The target is an MBL fold metallo-hydrolase from Bacillaceae, and the sequence shown may be one domain of it. The site is made mostly of loops, with a few strand residues, and mixes hydrophobic side chains with positively charged ones.

Target sequence: DLTPIHTPGHSPGHVVYYHEKDRVLIGGDLFMSKKGQLKRPIAMFTANMEEAVESAGIVKELKPKVVSICHGCDVEEPHKQIDKYLAQFSLNYNIF

Starting design, a 68-residue helical minibinder: QPLTREQYEKIIKRLEERGFPEYAEIFREAMRLAERGLPAEPLIMKDPESYPDEVWEALLEVQEELLN

Modelled complex:
């Protein structure tokens, strides 16, 4: 009951999985996190940062209860911070 | 995107400060390759799954400092 969603950027083939019943987004490398805040993935491990940040917009559509993050703590109700995240990181792709 | 020398040095210093000299050495060798015009990314990307959580946290910290 996991729905795969293509979220390119970190790698061209990056996919997240959404468990609709529990509203859990298995986010993989779509994000890092720190102290409950979404952070962009580490640039040196990310093939195309602009694309990765754009792919993160699926959180705005899905509004999951929680997103799990491969290298960071889970983030609850990530849609509440996604507009700030997209605005903040859409302007600064070239750092790191 | 290739890392700059300043970025490498910041990562190396942070990893040494956090007690991860073995990982700092990976980045130091990568920096030496980059300075010789050789690809550094294969060394960094060789085994990222082995990086402890604390190393990932340090990398994120450096990235955040560079954004600010």
């Amino acid at each position: 009951d996991l729905t795969p969603i293509h979220t390119p950027g970190h790698s061209p083939g990056h996919v997240v999985y959404y468990h609709e019943k529990d509203r859990v987004l298995i986010g993989g490398d779509l994000f890092m996190s720190k102290k409950g805040q979404l952070k962009r993935p580490i640039a040196m491990f990310t093939a195309n940062m602009e694309e990765a940040v754009e792919s993160a917009g699926i959180v705005k559509e899905l509004k999951p209860k929680v997103v799990s993050i491969c290298h960071g703590c889970d983030v609850e109700e990530p849609h509440k911070q996604i507009d700030k995240y997209l605005a903040q990181f859409s302007l600064n792709y070239n750092i790191f | 995107q290739p890392l700059t020398r300043e970025q490498y040095e910041k990562i190396i210093k942070r990893l040494e400060e956090r007690g991860f000299p073995e990982y700092a050495e990976i980045f130091r060798e990568a920096m030496r390759l980059a300075e010789r015009g050789l690809p550094a990314e294969p060394l960094i990307m060789k085994d990222p799954e082995s990086y402890p959580d604390e190393v990932w946290e340090a990398l994120l910290e450096v990235q955040e400092e560079l954004l600010n």

Structures and effects on binding alike are a prediction model's presumably reasonable guesses, not measurements. Each round makes substitutions in the template, the best binder so far.

Problem: Round 1 makes Q63R in helix 4. The glutamine hydrogen-bonds to the backbone of target P41 and A43 and rests against target I42 and F96. What does arginine do here?

Solution: The variant comes out far behind in the prediction, and Q63 stays. No reliable bound arrangement emerges. Arginine is longer and lacks the amide oxygen, so it probably cannot reproduce glutamine's fit to the backbone.

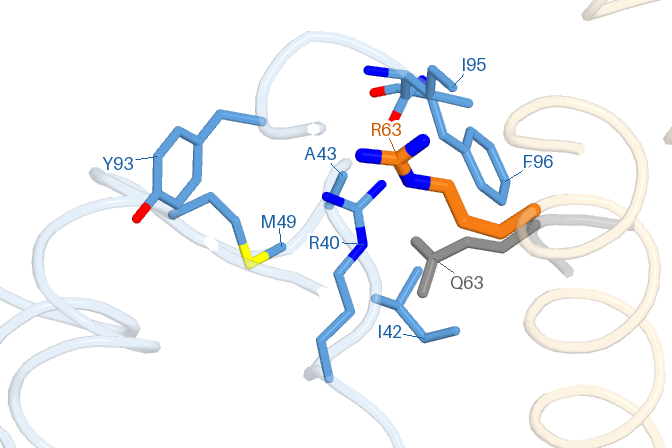
Q63R is overlaid on the template's pose near target I42, A43 and F96, with the old side chain gray, the new one orange and target residues blue. In every panel, a dashed line is a polar contact in that particular model; the text follows the consensus of the predictions, so the two can differ.

Problem: Round 2 combines F27M in helix 2 with L60T in helix 4. The phenylalanine touches target M44, and the leucine touches target M32, K39 and I42. How does the pair fare?

Solution: It is expected to hurt and is dropped. The binder's placement becomes uncertain. Both substitutions reduce hydrophobic bulk, which may loosen the interface, but their effects cannot be separated.

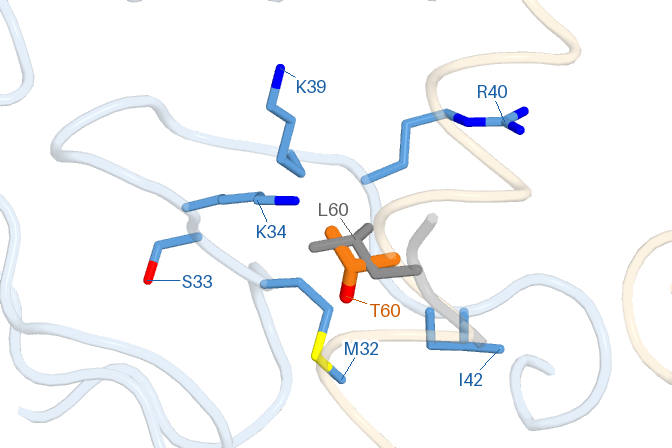
L60T is shown with target M32, K39 and I42.

Problem: Round 3 tries L60N and E64K in helix 4. Both original residues lie against target K39, the glutamate forming a salt bridge with it. What follows?

Solution: The prediction puts this variant far behind the template, with no dependable pose. Asparagine brings polarity to a hydrophobic contact, and lysine would face another positive charge. Either could be responsible.

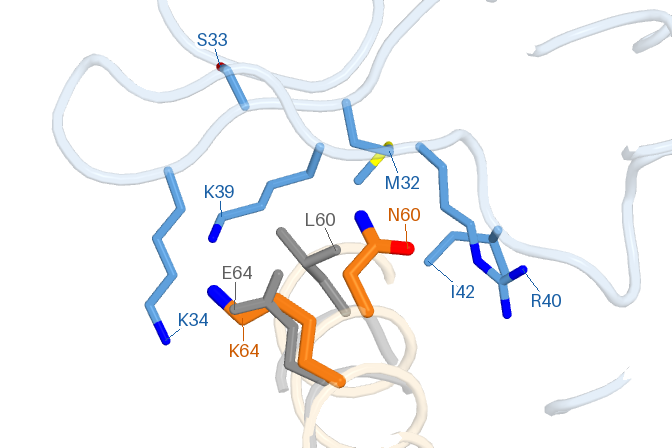
L60N and E64K are overlaid on the template's pose beside target M32, K39 and I42.

Problem: Round 4 makes L67F near the end of helix 4, where leucine meets target R40, F89, N92 and I95. Does a ring matter?

Solution: The prediction is about level, so L67 stays. Phenylalanine keeps only the contact with target I95, while binder E64 gains a salt bridge to target K34. These changes may offset each other.

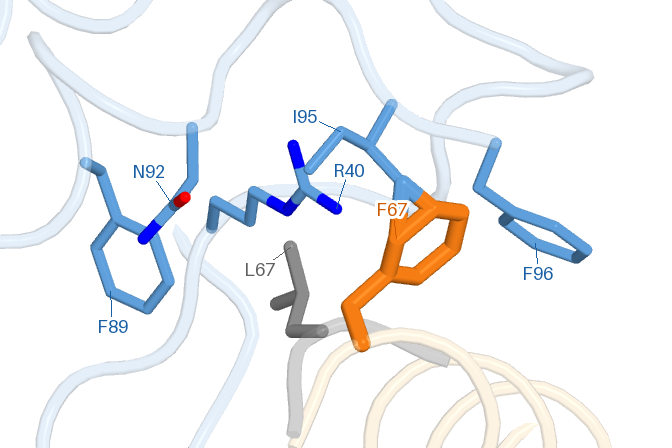
L67F is shown among target R40, F89, N92 and I95.

Problem: Round 5 makes M45H in helix 3, where methionine leans on target F45. What does histidine change?

Solution: It comes out ahead in the prediction and enters the template. Histidine still touches target F45 and adds a hydrogen bond to the backbone of target M44. Its polar ring probably suits a spot where an aromatic side chain adjoins accessible backbone.

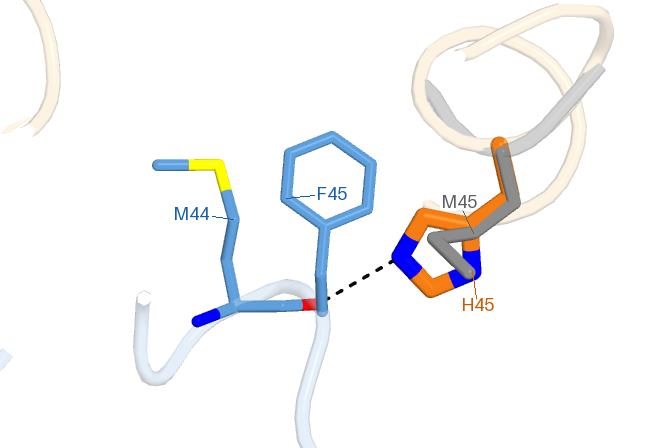
M45H is shown with target M44 and F45.

Problem: Round 6 makes two loop substitutions, L3V and E49V. The leucine touches target M44 and F96, while the glutamate sits near the similarly charged target D29. What is the net effect?

Solution: Little changes in the prediction, and neither is kept. Binder V49 has no lasting target contact, and V3 reaches only target M44. Binder I11, V62 and Q63 also lose target F96, so lost packing may cancel any relief from charge repulsion.

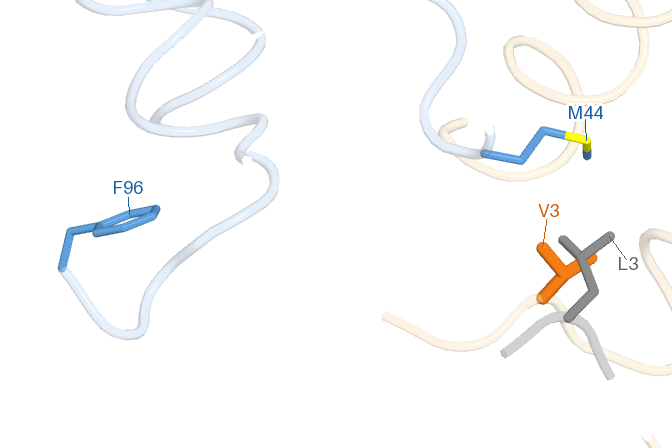
L3V is shown with target M44 and F96.

Problem: Round 7 tries Q7E in helix 1, where glutamine only grazes target F96. Does adding a charge matter?

Solution: The variant roughly ties with the template in the prediction and is set aside. Glutamate settles against target F96, and binder L60 reaches target K34. The new charge finds no partner on the target, perhaps explaining the tie.

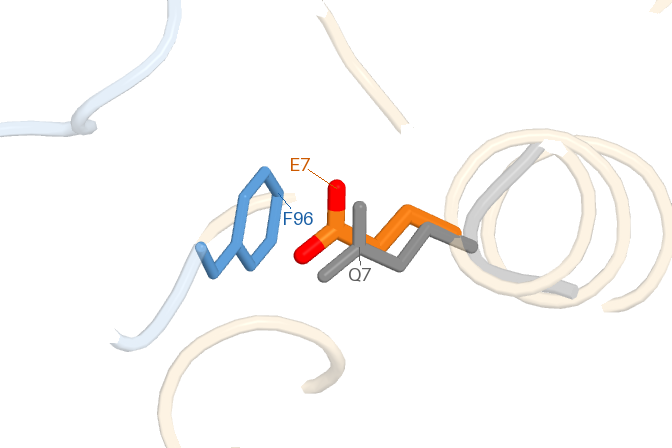
Q7E is shown beside target F96.

Problem: Round 8 places Q1S and L3P in the opening loop. The glutamine brushes target N94, and the leucine contacts target M44 and F96. How does this compare?

Solution: The pair is expected to help, and both join the template. Serine lightly touches target A43, M44 and T46, while proline keeps target M44. Binder I11 and I44 shift onto target M44 from target F96 and F45, respectively. Binder L59 gains target I42, and binder V62 loses target F96. Proline may stiffen the loop and encourage this repacking, though its share is not isolated.

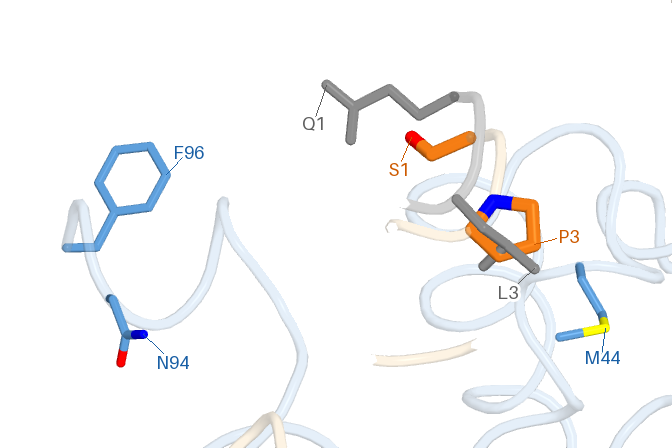
Q1S and L3P are shown with target M44, N94 and F96.

Problem: Round 9 makes F27L, changing the helix 2 ring that rests on target M44. How does leucine do?

Solution: It falls behind in the prediction, so F27 remains. Leucine still touches target M44, but binder I11 loses that contact and joins binder P3 and Q7 against target F96. Binder E61 also loses a salt bridge to target K34. The larger ring may support the surrounding packing.

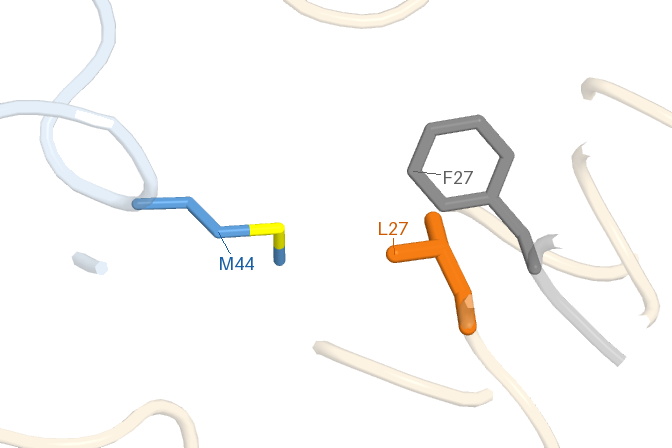
F27L is shown beside target M44.

Problem: Round 10 combines E35D in helix 2, Y51F in a loop and D53E in helix 4. Only the tyrosine has a steady partner, target F45. What happens?

Solution: No clear difference is predicted, and the template stands. Binder D35 makes no steady contact, and the phenylalanine keeps target F45. Binder E53 gains a hydrogen bond to target H71 as binder W56 loses one, possibly an even trade. Binder I11 also leaves target M44.

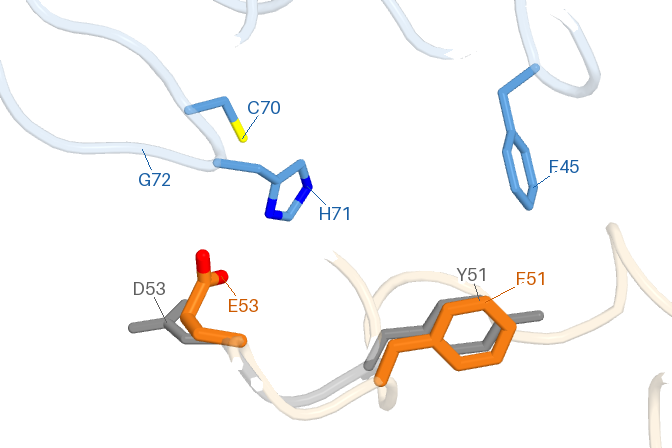
Y51F and D53E are shown with target F45 and H71.

Problem: Round 11 puts L59W, E61F and Q63P into helix 4. The leucine touches target I42 and M44, the glutamate pairs with target K34, and the glutamine bonds to target backbone. What results?

Solution: The trio is expected to hurt greatly and is discarded. The binder cannot be placed with confidence. Proline removes glutamine's hydrogen-bonding group and may distort the helix, but tryptophan's bulk or the missing negative charge could also contribute.

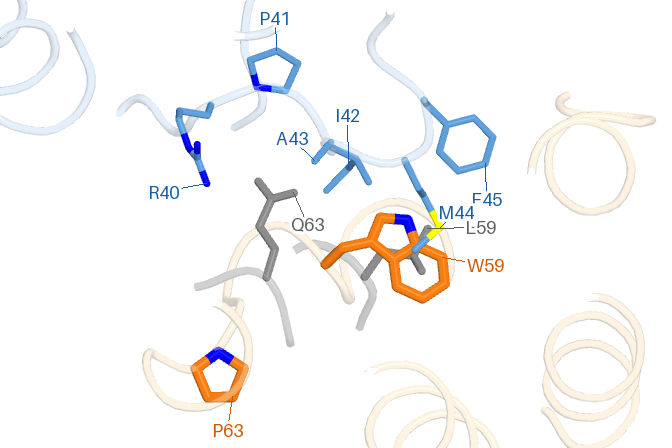
Q63P and L59W are overlaid on the template's pose near target P41, I42, A43 and M44.

Problem: Round 12 makes E41L in helix 3, where glutamate has no consistent target contact. Does this position matter?

Solution: Leucine comes out ahead in the prediction and is carried forward. It only skims target M44. Binder Y8 gains target M44, binder I44 moves back to target F45, and binder L59 loses target I42. The benefit may be indirect, through more hydrophobic surroundings for the target methionine.

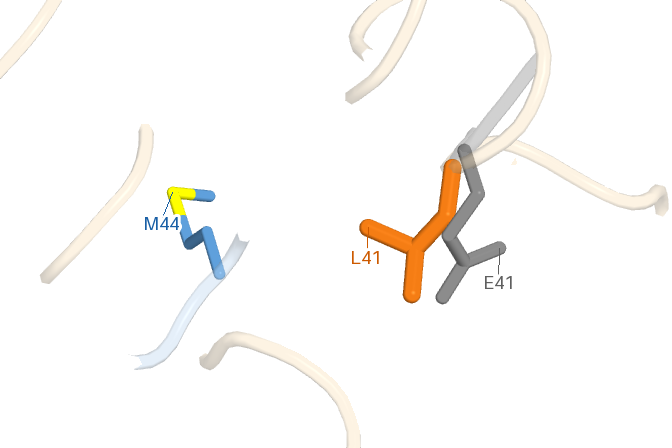
E41L is shown beside target M44.

Problem: Round 13 combines Q7N, D53E and E61D. In this template the first two positions lack steady target contacts, and binder E61 just reaches target K34. What do these conservative substitutions do?

Solution: Together they are expected to help, and all enter the template. Binder N7 brushes target I95 and F96, binder E53 both rests on and hydrogen-bonds to target H71, and binder D61 forms a salt bridge with target K34. The altered lengths may position the acids better, though no single substitution can take the credit.

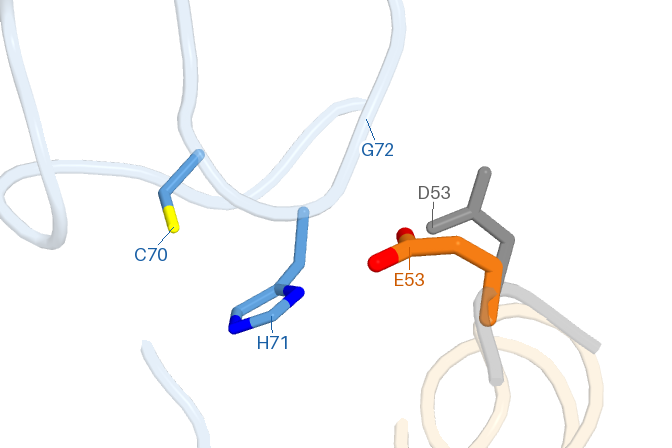
D53E is shown with target C70, H71 and G72.

Problem: Round 14 makes D61R at the helix 4 aspartate paired with target K34. How does the design respond?

Solution: It lands far behind in the prediction, and D61 stays. Arginine puts a positive charge near the target lysine, likely turning attraction into repulsion.

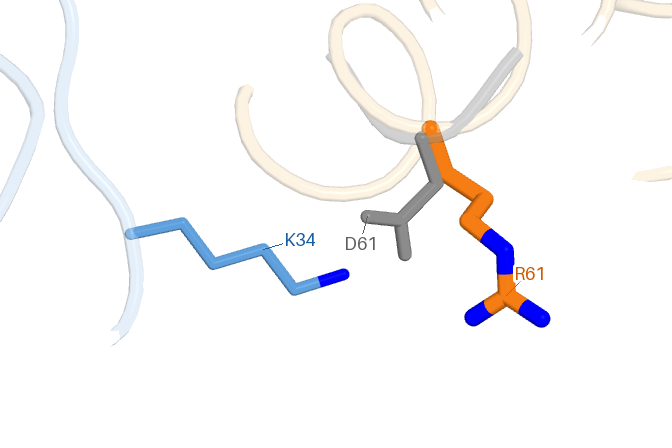
D61R is shown beside target K34.

Problem: Round 15 tries W56I in helix 4, where tryptophan spans target I42, F45 and H71. How does isoleucine compare?

Solution: The substitution is expected to hurt substantially, so W56 is retained. Isoleucine touches target F45 and H71, and binder L59 gains target F45, but binder positions 56 and 63 both lose target I42. The broad indole ring probably fills space that isoleucine cannot.

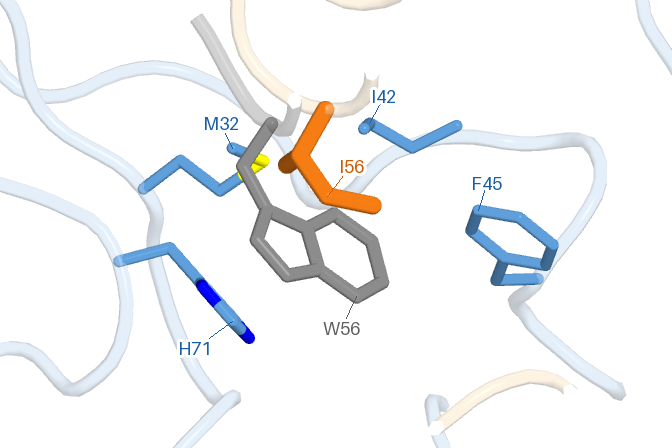
W56I is shown among target M32, I42, F45 and H71.

Problem: Round 16 makes L41F in helix 3, where leucine lightly touches target M44. What does a larger side chain do?

Solution: Phenylalanine comes out behind in the prediction, leaving L41 in place. It too only grazes target M44, while binder E53 loses its packing against target H71. These contacts do not clearly explain the result.

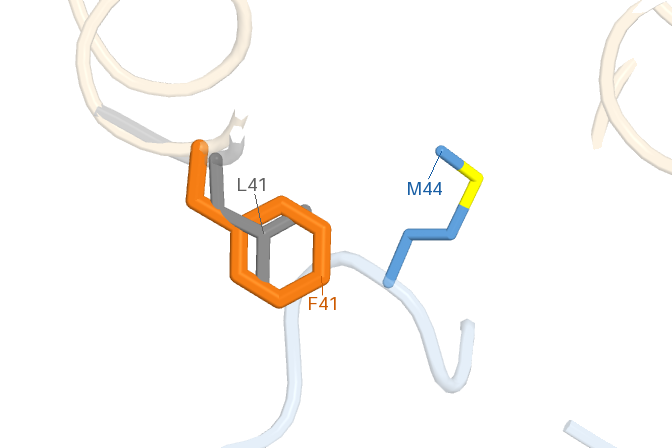
L41F is shown beside target M44.

Problem: Round 17 combines P3H in the opening loop with L59A and L60M in helix 4. The proline touches target M44, both leucines touch target I42, and the second also meets target M32 and K39. How does this set fare?

Solution: It comes out far behind in the prediction and is not kept. Histidine has no steady target contact, alanine touches target I42 and F45, and methionine adds target K34 to leucine's partners. Binder F27 gains target F45, and binder W56 trades target I42 for M32. Losing proline's contact or leucine's bulk may outweigh the additions.

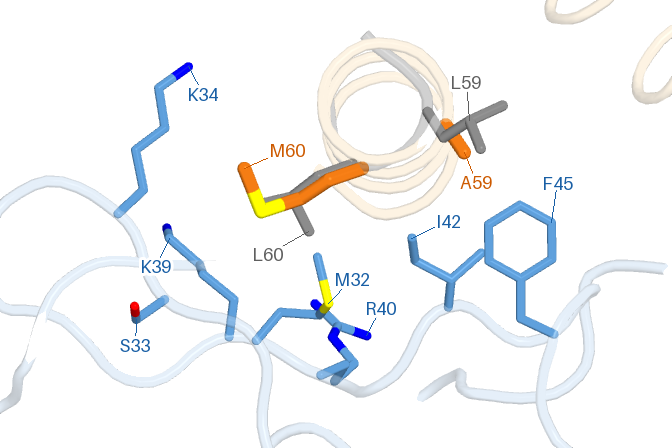
L59A and L60M are shown with target M32, K34, K39, I42 and F45.

The best design is the template from round 13, carrying Q1S, L3P, Q7N, E41L, M45H, D53E and E61D. It comes out far ahead of the start in the prediction, with a confidently modelled interface.

Final sequence: SPPTRENYEKIIKRLEERGFPEYAEIFREAMRLAERGLPALPLIHKDPESYPEEVWEALLDVQEELLN

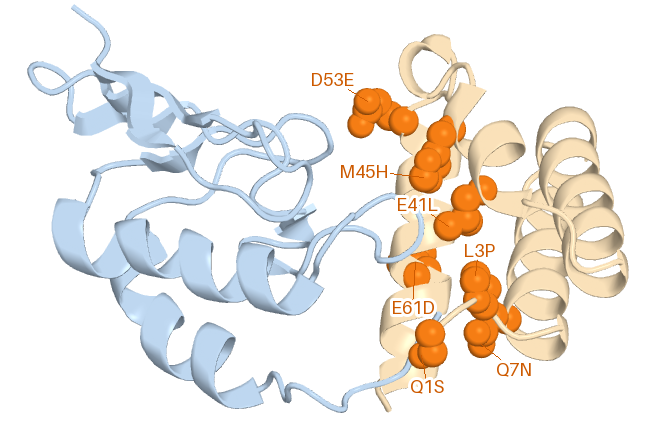
The final complex shows the target in pale blue and the binder in pale orange, with side chains that differ from the start as orange spheres.

The predictions favor a binder that covers target I42, M44 and F45 with well-fitted hydrophobic side chains. Single substitutions support tryptophan at binder position 56, phenylalanine at 27 and leucine at 41. In the final model, binder P3, Y8 and I11 also surround target M44, binder I44 and Y51 meet target F45, and binder L59 and L60 cover target I42, though their individual contributions are not established.

Around this patch, the predictions favor polar groups with specific partners: binder Q63 and H45 for target backbone, and an acid at binder position 61 for target K34. Glutamates at binder positions 53 and 64 suit target H71 and K39, on weaker evidence from combined substitutions. The predictions argue against arginine at binder position 61 or 63, smaller side chains at 27 or 56, and phenylalanine at 41. Less directly, they also discourage polar residues at 60, lysine at 64 and proline at 63.